User: My target is a DUF5611 domain-containing protein from Euryarchaeota, and my binder is a nanobody.

Target: MKVSKAFYPTSCKHILGDSISEYKFKRGFKPETERIKNVLEEVFQVEPQNDGDKLVIQYGAIKELKAWVENKKLFVETRSDLSVKDQDVILDTNKKFRDFLEEATGYTAKERLKMAKKEVSGEEK

Starting nanobody: QLQLVESGGGLVQAGGSMRLSCAASRNVYRYSMGWHRQAPGKQRELVAKIRLQSTDYADSVKGRFTISRDNTKNTVYLQMNSLKVEDTAVYYCAAESKSRGETYWGQGTQVTVSS

The two are predicted to dock like this:
Amino acid sequence: MKVSKAFYPTSCKHILGDSISEYKFKRGFKPETERIKNVLEEVFQVEPQNDGDKLVIQYGAIKELKAWVENKKLFVETRSDLSVKDQDVILDTNKKFRDFLEEATGYTAKERLKMAKKEVSGEEK
Amino acid sequence: QLQLVESGGGLVQAGGSMRLSCAASRNVYRYSMGWHRQAPGKQRELVAKIRLQSTDYADSVKGRFTISRDNTKNTVYLQMNSLKVEDTAVYYCAAESKSRGETYWGQGTQVTVSS
């Protein structure tokens, strides 16, 4: 049995592809849906829709981003819009997704990568 | 820390126009920006707000006042036309981030409308 929580660093080159990931909250970053809604609104400048207990947006090269809080963790599911070819749109989307994760969780992409490597096992020599 | 500095206030005759500016000390792209006012003996009230590309106005100023923002200059404006004596107040710029639970206020600028 394997379970990884933070599977990849957010890269400015690549956020495209369908994925679901879970993220820990740093101390002082409350696992509350209303706070996550406010972060989505402020980072993406869109009003999220509700799909049950999940918050849903569309932005740039992301056809659908779903976010929800469960068991004091942030869950994010993305579906890419592969028809988007404009490099500036893709770069902006990647930056905003990285900003969203950092603002919501309190961890930078580098910190999340470090945490993911520790959970899988130690670093290569 | 975000600092807000209002300018453009002063004395103006009824029926006149005036533009207030609010300069922010850093990027305010993600903030909801607004103008409030407090007349003598009254509570501070919202005048205009801009959030998520939408604007909202107090009923008493609709059609006369316009809020706008220029994110490249980190500046928010309030264009006030057809001014009335009852528009006399101290006007305050505000910036709000709900996700961070923060509200910042400027020092205020006096607007006096004489008849």
């Amino acid at each position: 049995m394997k379970v990884s929580k933070a599977f990849y660093p957010t890269s400015c080159k690549h956020i495209l592809g369908d994925s679901i990931s879970e993220y820990k909250f740093k101390r002082g970053f409350k696992p509350e849906t209303e706070r996550i809604k406010n972060v989505l609104e402020e980072v993406f400048q869109v009003e999220p829709q509700n799909d049950g207990d999940k918050l849903v947006i569309q932005y740039g090269a992301i056809k659908e981003l779903k976010a929800w809080v469960e068991n004091k963790k942030l869950f994010v599911e993305t579906r890419s819009d592969l028809s988007v070819k404009d490099q500036d749109v893709i770069l902006d989307t990647n930056k905003k997704f990285r900003d969203f994760l950092e603002e919501a969780t309190g961890y930078t992409a580098k910190e999340r990568l470090k945490m993911a490597k520790k959970e899988v096992s130690g670093e290569e020599k | 820390q975000l600092q807000l500095v209002e300018s453009g206030g002063g004395l103006v005759q009824a029926g006149g126009s005036m533009r207030l500016s609010c300069a922010a000390s850093r990027n305010v792209y993600r903030y909801s920006m607004g103008w409030h006012r407090q007349a003598p003996g009254k509570q501070r009230e919202l005048v205009a707000k801009i959030r998520l590309q939408s604007t909202d106005y107090a009923d008493s100023v609709k059609g006369r006042f316009t809020i706008s923002r220029d994110n490249t200059k980190n500046t928010v404006y309030l264009q006030m036309n057809s001014l009335k004596v009852e528009d006399t107040a101290v006007y305050y710029c505000a910036a709000e981030s709900k996700s961070r639970g923060e509200t910042y206020w400027g020092q205020g600028t006096q607007v006096t409308v004489s008849s």

What is the site like?

Advisor: It is a largely helical, acidic surface. The target's helices present Glu41, Glu42, Asp99 and Glu103 alongside Asn38, Val39 and Val43, and a loop adds Gln45 and Glu47. Numbering runs sequentially along each chain, with no antibody scheme. All structures and outcomes here are computed, not measured.

User: With the starting nanobody as the reference, is the Arg30Gly, Lys98Arg mutant an upgrade or a downgrade?

Advisor: A large predicted downgrade. The binder's Arg30, in CDR1, lies against target Glu42 and Val43 and forms a salt bridge with Glu103. Its Lys98, in CDR3, touches target Asn38 and makes a backbone hydrogen bond to Glu42. The mutant cannot be placed reliably on the target, and neither mutation can be blamed separately.

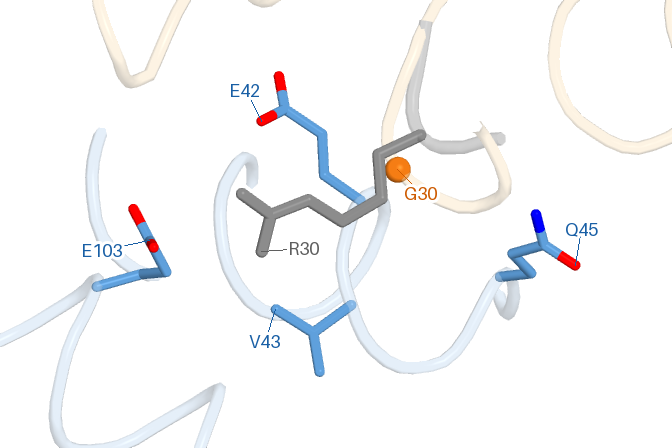
Arg30Gly, with the old side chain gray, the new one orange and target Glu42, Val43 and Glu103 blue. Dashes in these pictures mark polar contacts in a single prediction; a bond that most other predictions lack is treated as absent in the text.

User: I only have budget for mutants predicted to improve binding. Does Arg30Met qualify?

Advisor: It doesn't; predicted binding falls sharply. Methionine is long and flexible but cannot reproduce arginine's salt bridge to target Glu103, and no dependable binding position emerges. This suggests that length without charge is insufficient.

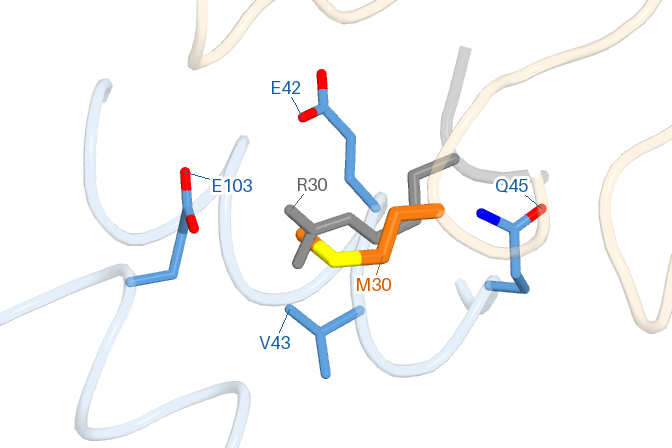
Arg30Met beside target Glu42, Val43 and Glu103.

User: Is Tyr29Thr with Arg51Lys expected to increase affinity?

Advisor: Yes, an increase is expected, and this mutant becomes the reference. In CDR1, Thr29 keeps tyrosine's contact with target Gln45 but loses Lys96. In CDR2, Lys51 preserves the salt bridge to target Glu41, although the binder's Leu52 stops touching that glutamate. These contacts don't explain the gain.

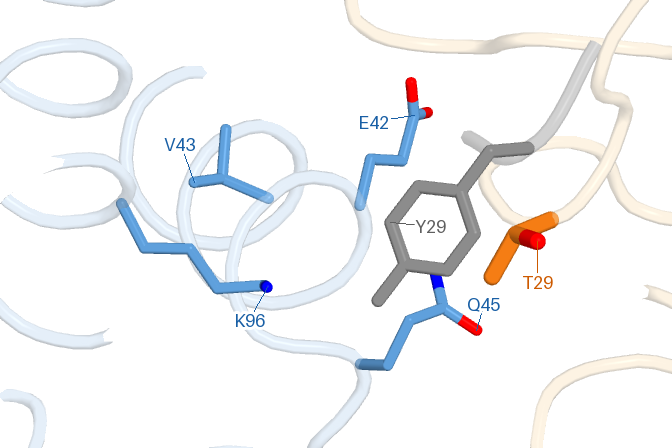
Tyr29Thr near target Gln45 and Lys96.

User: Is it true that Thr29Tyr with Ser97Asn would leave binding unaffected?

Advisor: No, predicted binding drops steeply. In the reference, Thr29 touches target Gln45, and CDR3's Ser97 hydrogen-bonds to target Glu42. Both replacements are larger, but the mutant's placement is too uncertain to show whether size is the trouble.

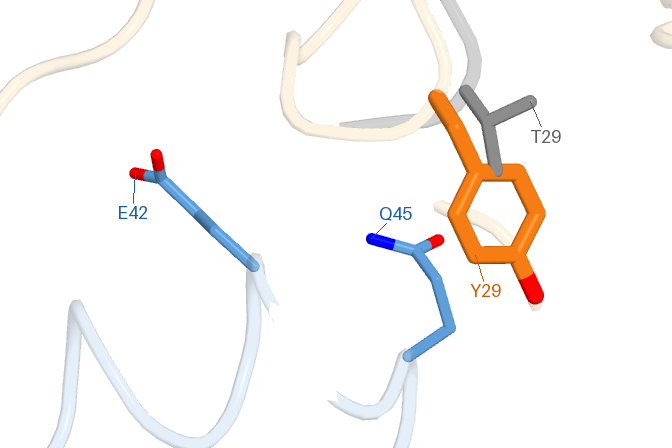
Thr29Tyr laid onto the reference's pose, with target Glu42 and Gln45.

User: How would binding shift with Arg30Lys and Ser97Tyr?

Advisor: It is predicted to weaken greatly. The reference's Arg30 now forms salt bridges with target Glu42 and Glu103. Lysine keeps the charge but lacks arginine's broad guanidinium group, while tyrosine puts a large ring where serine bonds to Glu42. With no trustworthy model of the complex, either could be responsible.

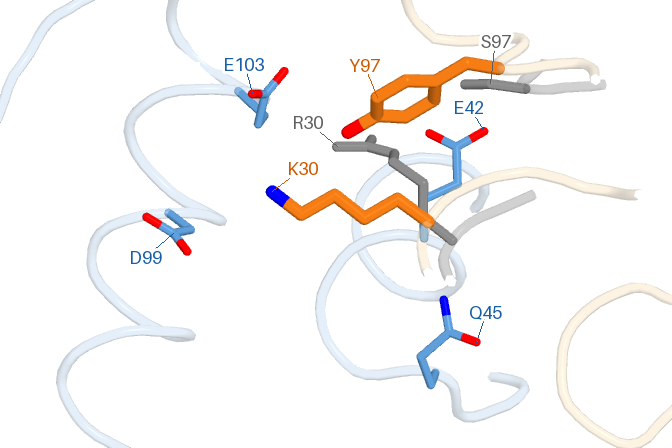
Arg30Lys and Ser97Tyr among target Glu42, Asp99 and Glu103.

User: Is Ser54Lys an upgrade or a downgrade?

Advisor: A predicted upgrade, so Lys54 joins Thr29 and Lys51 in the reference. Ser54, in CDR2, makes no consistent contact with the target, whereas lysine forms a salt bridge with Glu47 in the target's loop. Its reach and positive charge probably account for the gain.

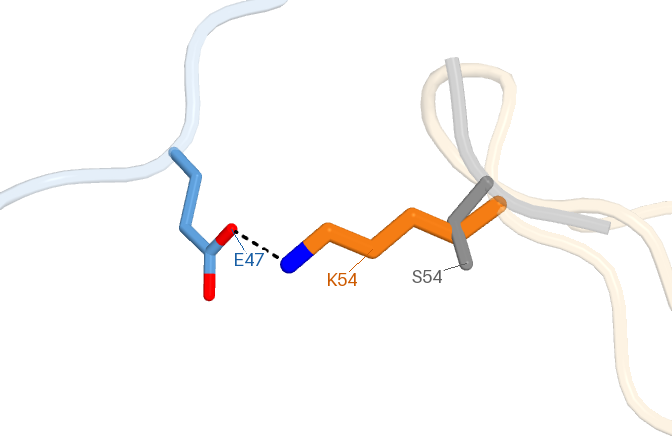
Ser54Lys and target Glu47.

User: Does Arg30Gln with Ser97Lys earn a place in my budget?

Advisor: It doesn't; predicted binding goes down. Gln30 rests against target Glu42 and Val43 but loses arginine's salt bridges. Lys97 gives up serine's hydrogen bond, still touches target Glu42 and pairs with Glu103. That new pairing may soften the loss, though it evidently falls short of making it up.

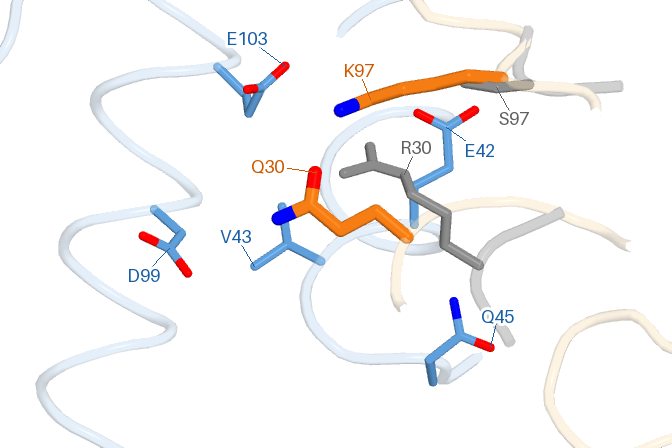
Arg30Gln and Ser97Lys with target Glu42, Val43 and Glu103.

User: Is Arg30Asn expected to raise affinity?

Advisor: No; a large decrease is expected. The mutant finds no convincing position on the target. Asparagine is polar, but it is short and neutral, so it presumably cannot replace arginine's salt bridges to target Glu42 and Glu103.

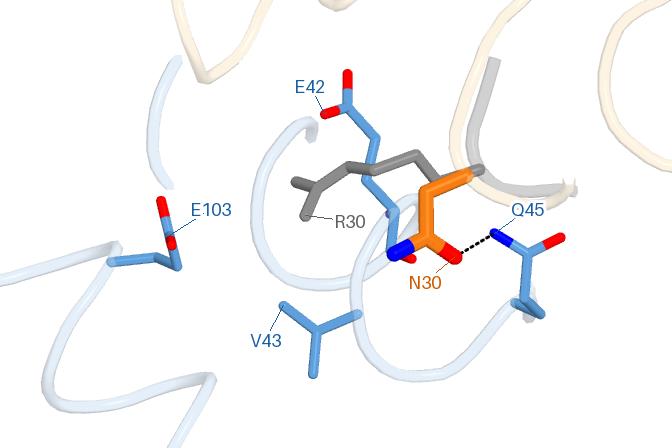
Arg30Asn near target Glu42, Val43 and Glu103.

User: Would Thr29Tyr alone leave binding unaffected?

Advisor: No, computed binding drops. Threonine only touches target Gln45, while tyrosine adds a backbone hydrogen bond to it and contact with target Lys96. The contacts don't explain the loss, and they show that touching more of the target need not improve a design.

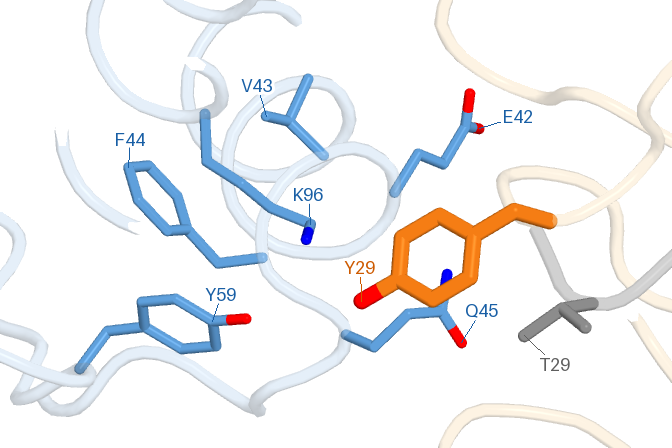
Thr29Tyr with target residues including Phe44, Gln45, Tyr59 and Lys96.

User: How would binding shift if the nanobody took on Arg30Ile and Lys54Glu?

Advisor: It is expected to weaken severely. Isoleucine cannot form arginine's salt bridges with target Glu42 and Glu103, and glutamate puts a negative charge where lysine pairs with target Glu47. Both plausibly hurt, but the modelled complex is unreliable and their shares are unknown.

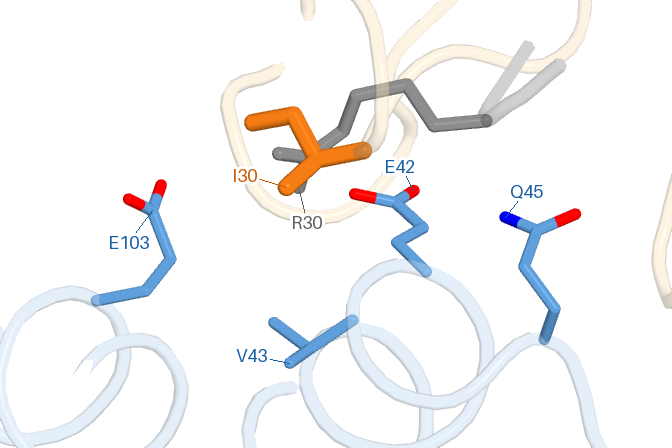
Arg30Ile beside target Glu42, Val43 and Glu103.

User: On the current reference, is Arg30Met an upgrade or a downgrade?

Advisor: A large downgrade in the prediction. This time the mutant can be placed: Met30 still lies against target Glu42, but the salt bridges to Glu42 and Glu103 are gone. That supports the inference that arginine's charged tip matters.

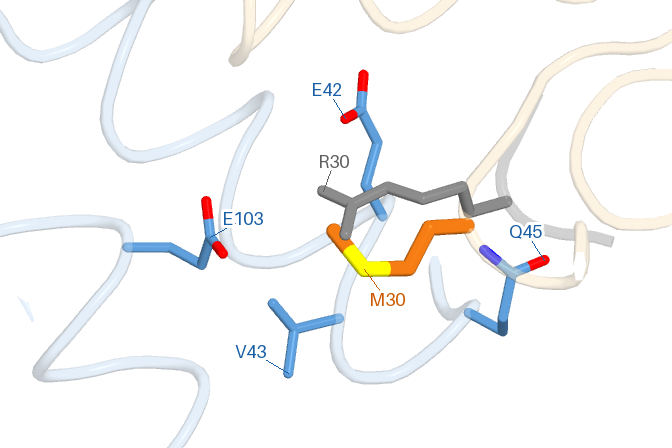
Arg30Met with target Glu42, Val43, Gln45 and Glu103.

User: Does Lys51Gly with Leu52Ile qualify for my budget?

Advisor: It doesn't; modelled binding goes far down. Gly51 has no side chain to pair with target Glu41. Ile52, branched closer to the backbone than leucine, keeps contact with target Glu41 and Gln45 but loses Glu47. Either loss in CDR2 could contribute.

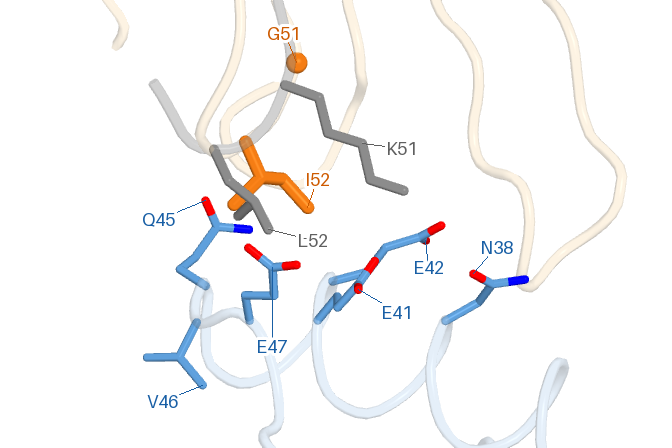
Lys51Gly and Leu52Ile facing target Glu41, Gln45 and Glu47.

User: Are Lys98Arg and Ser99Arg together expected to increase affinity?

Advisor: No; a steep decrease is expected. The binder's Lys98 and Ser99 both touch target Asn38 and make backbone hydrogen bonds to Glu42. Ser99 also contacts target Val39 and bonds to Glu42 through its hydroxyl. Arginine may be too bulky there, though the mutant has no reliable placement to confirm it. Extra positive charge does not automatically suit an acidic site.

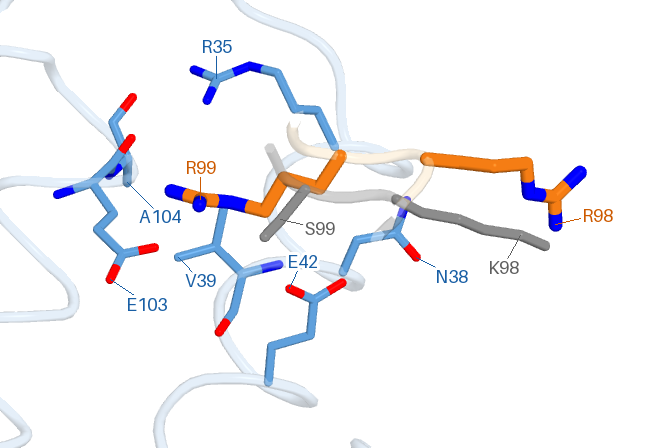
Lys98Arg and Ser99Arg laid onto the reference's pose, near target Arg35, Asn38, Val39 and Glu42.

User: Is it true that Lys51Arg with Ser97Tyr would leave binding unaffected?

Advisor: No, predicted binding rises, and both mutations enter the reference. Arg51 keeps the salt bridge to target Glu41, lies against that residue and also pairs with Glu42. Tyr97 trades serine's hydrogen bond for packing against Glu42. Meanwhile, the binder's Arg30 exchanges its salt bridges with target Glu42 and Glu103 for a pairing with Asp99, touches Val43 and comes near the like-charged Lys95.

Neither mutation can take sole credit. Since Tyr97 is tolerated here, Arg30Lys becomes the likelier culprit in their earlier combination, although the backgrounds differ.

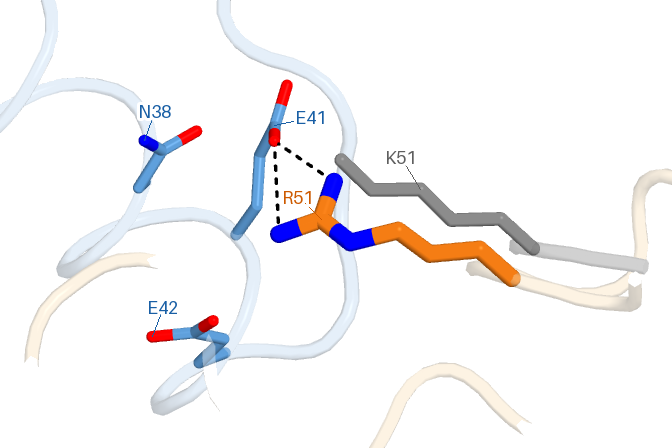
Lys51Arg with target Asn38, Glu41 and Glu42.

User: How would binding shift with Thr29Phe and Arg30Met?

Advisor: It is predicted to weaken a great deal. Phe29 sits against target Gln45, which threonine only grazes. Met30 keeps contact with target Glu42 but loses Val43 and the Asp99 salt bridge. Given the results for Arg30Met alone, that mutation is probably the main cause.

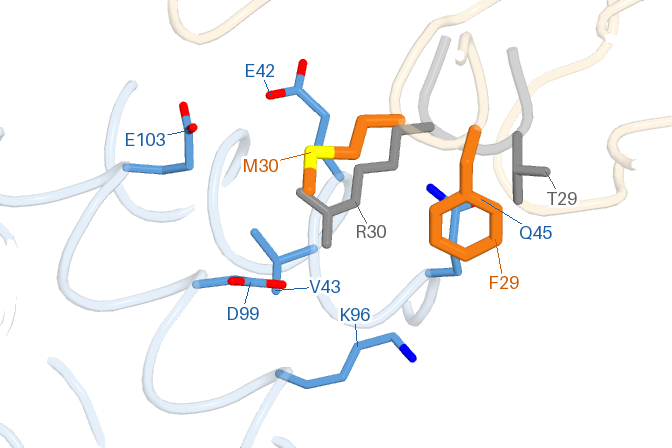
Thr29Phe and Arg30Met among target Glu42, Val43, Gln45 and Asp99.

User: Is Ser99Met an upgrade or a downgrade?

Advisor: A large predicted downgrade. The binder's Ser99 fits against target Asn38 and Val39 while hydrogen-bonding to Glu42, and the mutant has no well-defined position on the target. Methionine is bigger and lacks the hydroxyl, so crowding, the missing hydrogen bond or both may be responsible.

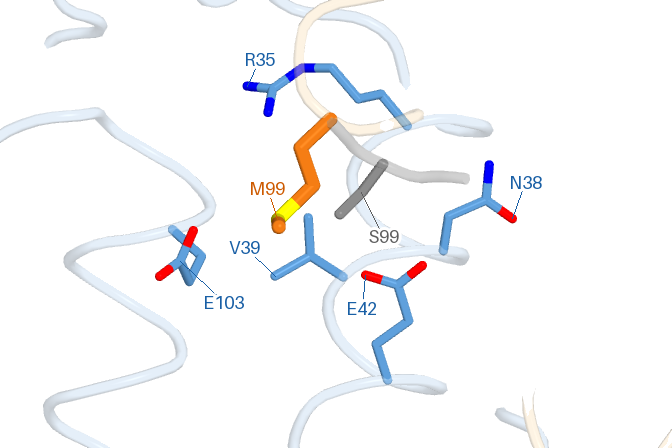
Ser99Met near target Asn38, Val39 and Glu42.

User: Which design comes out best overall?

Advisor: The current reference, which carries Tyr29Thr, Ser54Lys and Ser97Tyr, with position 51 back at its starting arginine. It is predicted to bind far better than the starting nanobody, and its interface is modelled with confidence.

Its sequence: QLQLVESGGGLVQAGGSMRLSCAASRNVTRYSMGWHRQAPGKQRELVAKIRLQKTDYADSVKGRFTISRDNTKNTVYLQMNSLKVEDTAVYYCAAEYKSRGETYWGQGTQVTVSS

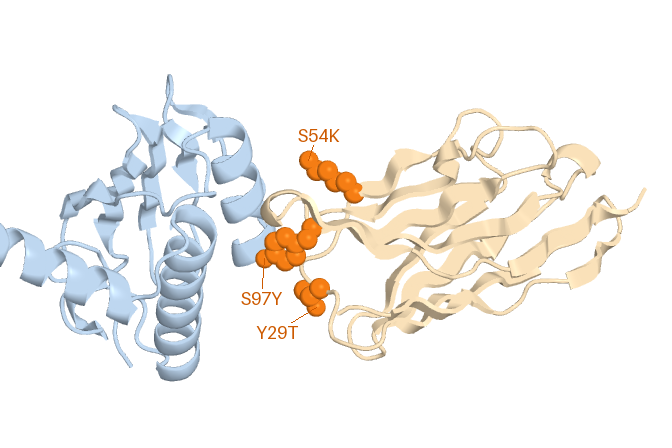
The whole final complex, with the target pale blue, the binder pale orange and the side chains that differ from the start as orange spheres.

User: What does this target want from a binder?

Advisor: The predictions favor long, positive side chains placed at particular acidic residues: binder Arg30 at target Asp99, Arg51 at Glu41 and Glu42, Lys54 at Glu47, and Arg100 at Glu103. Lysine also serves at position 51, and Arg100's role rests on its modelled contact alone.

They also favor close packing and hydrogen bonding around target Glu42, supplied by the binder's Tyr97, Lys98 and small, polar Ser99, with Leu52 lying across target Glu41, Gln45 and Glu47. At binder position 29, they prefer threonine to tyrosine.

Above all, they argue against replacing Arg30 or enlarging Ser99, since every mutant that does so fares worse. Glycine at 51, isoleucine at 52, glutamate at 54, asparagine or lysine at 97 and arginine at 98 also call for caution, though each appears only alongside another mutation.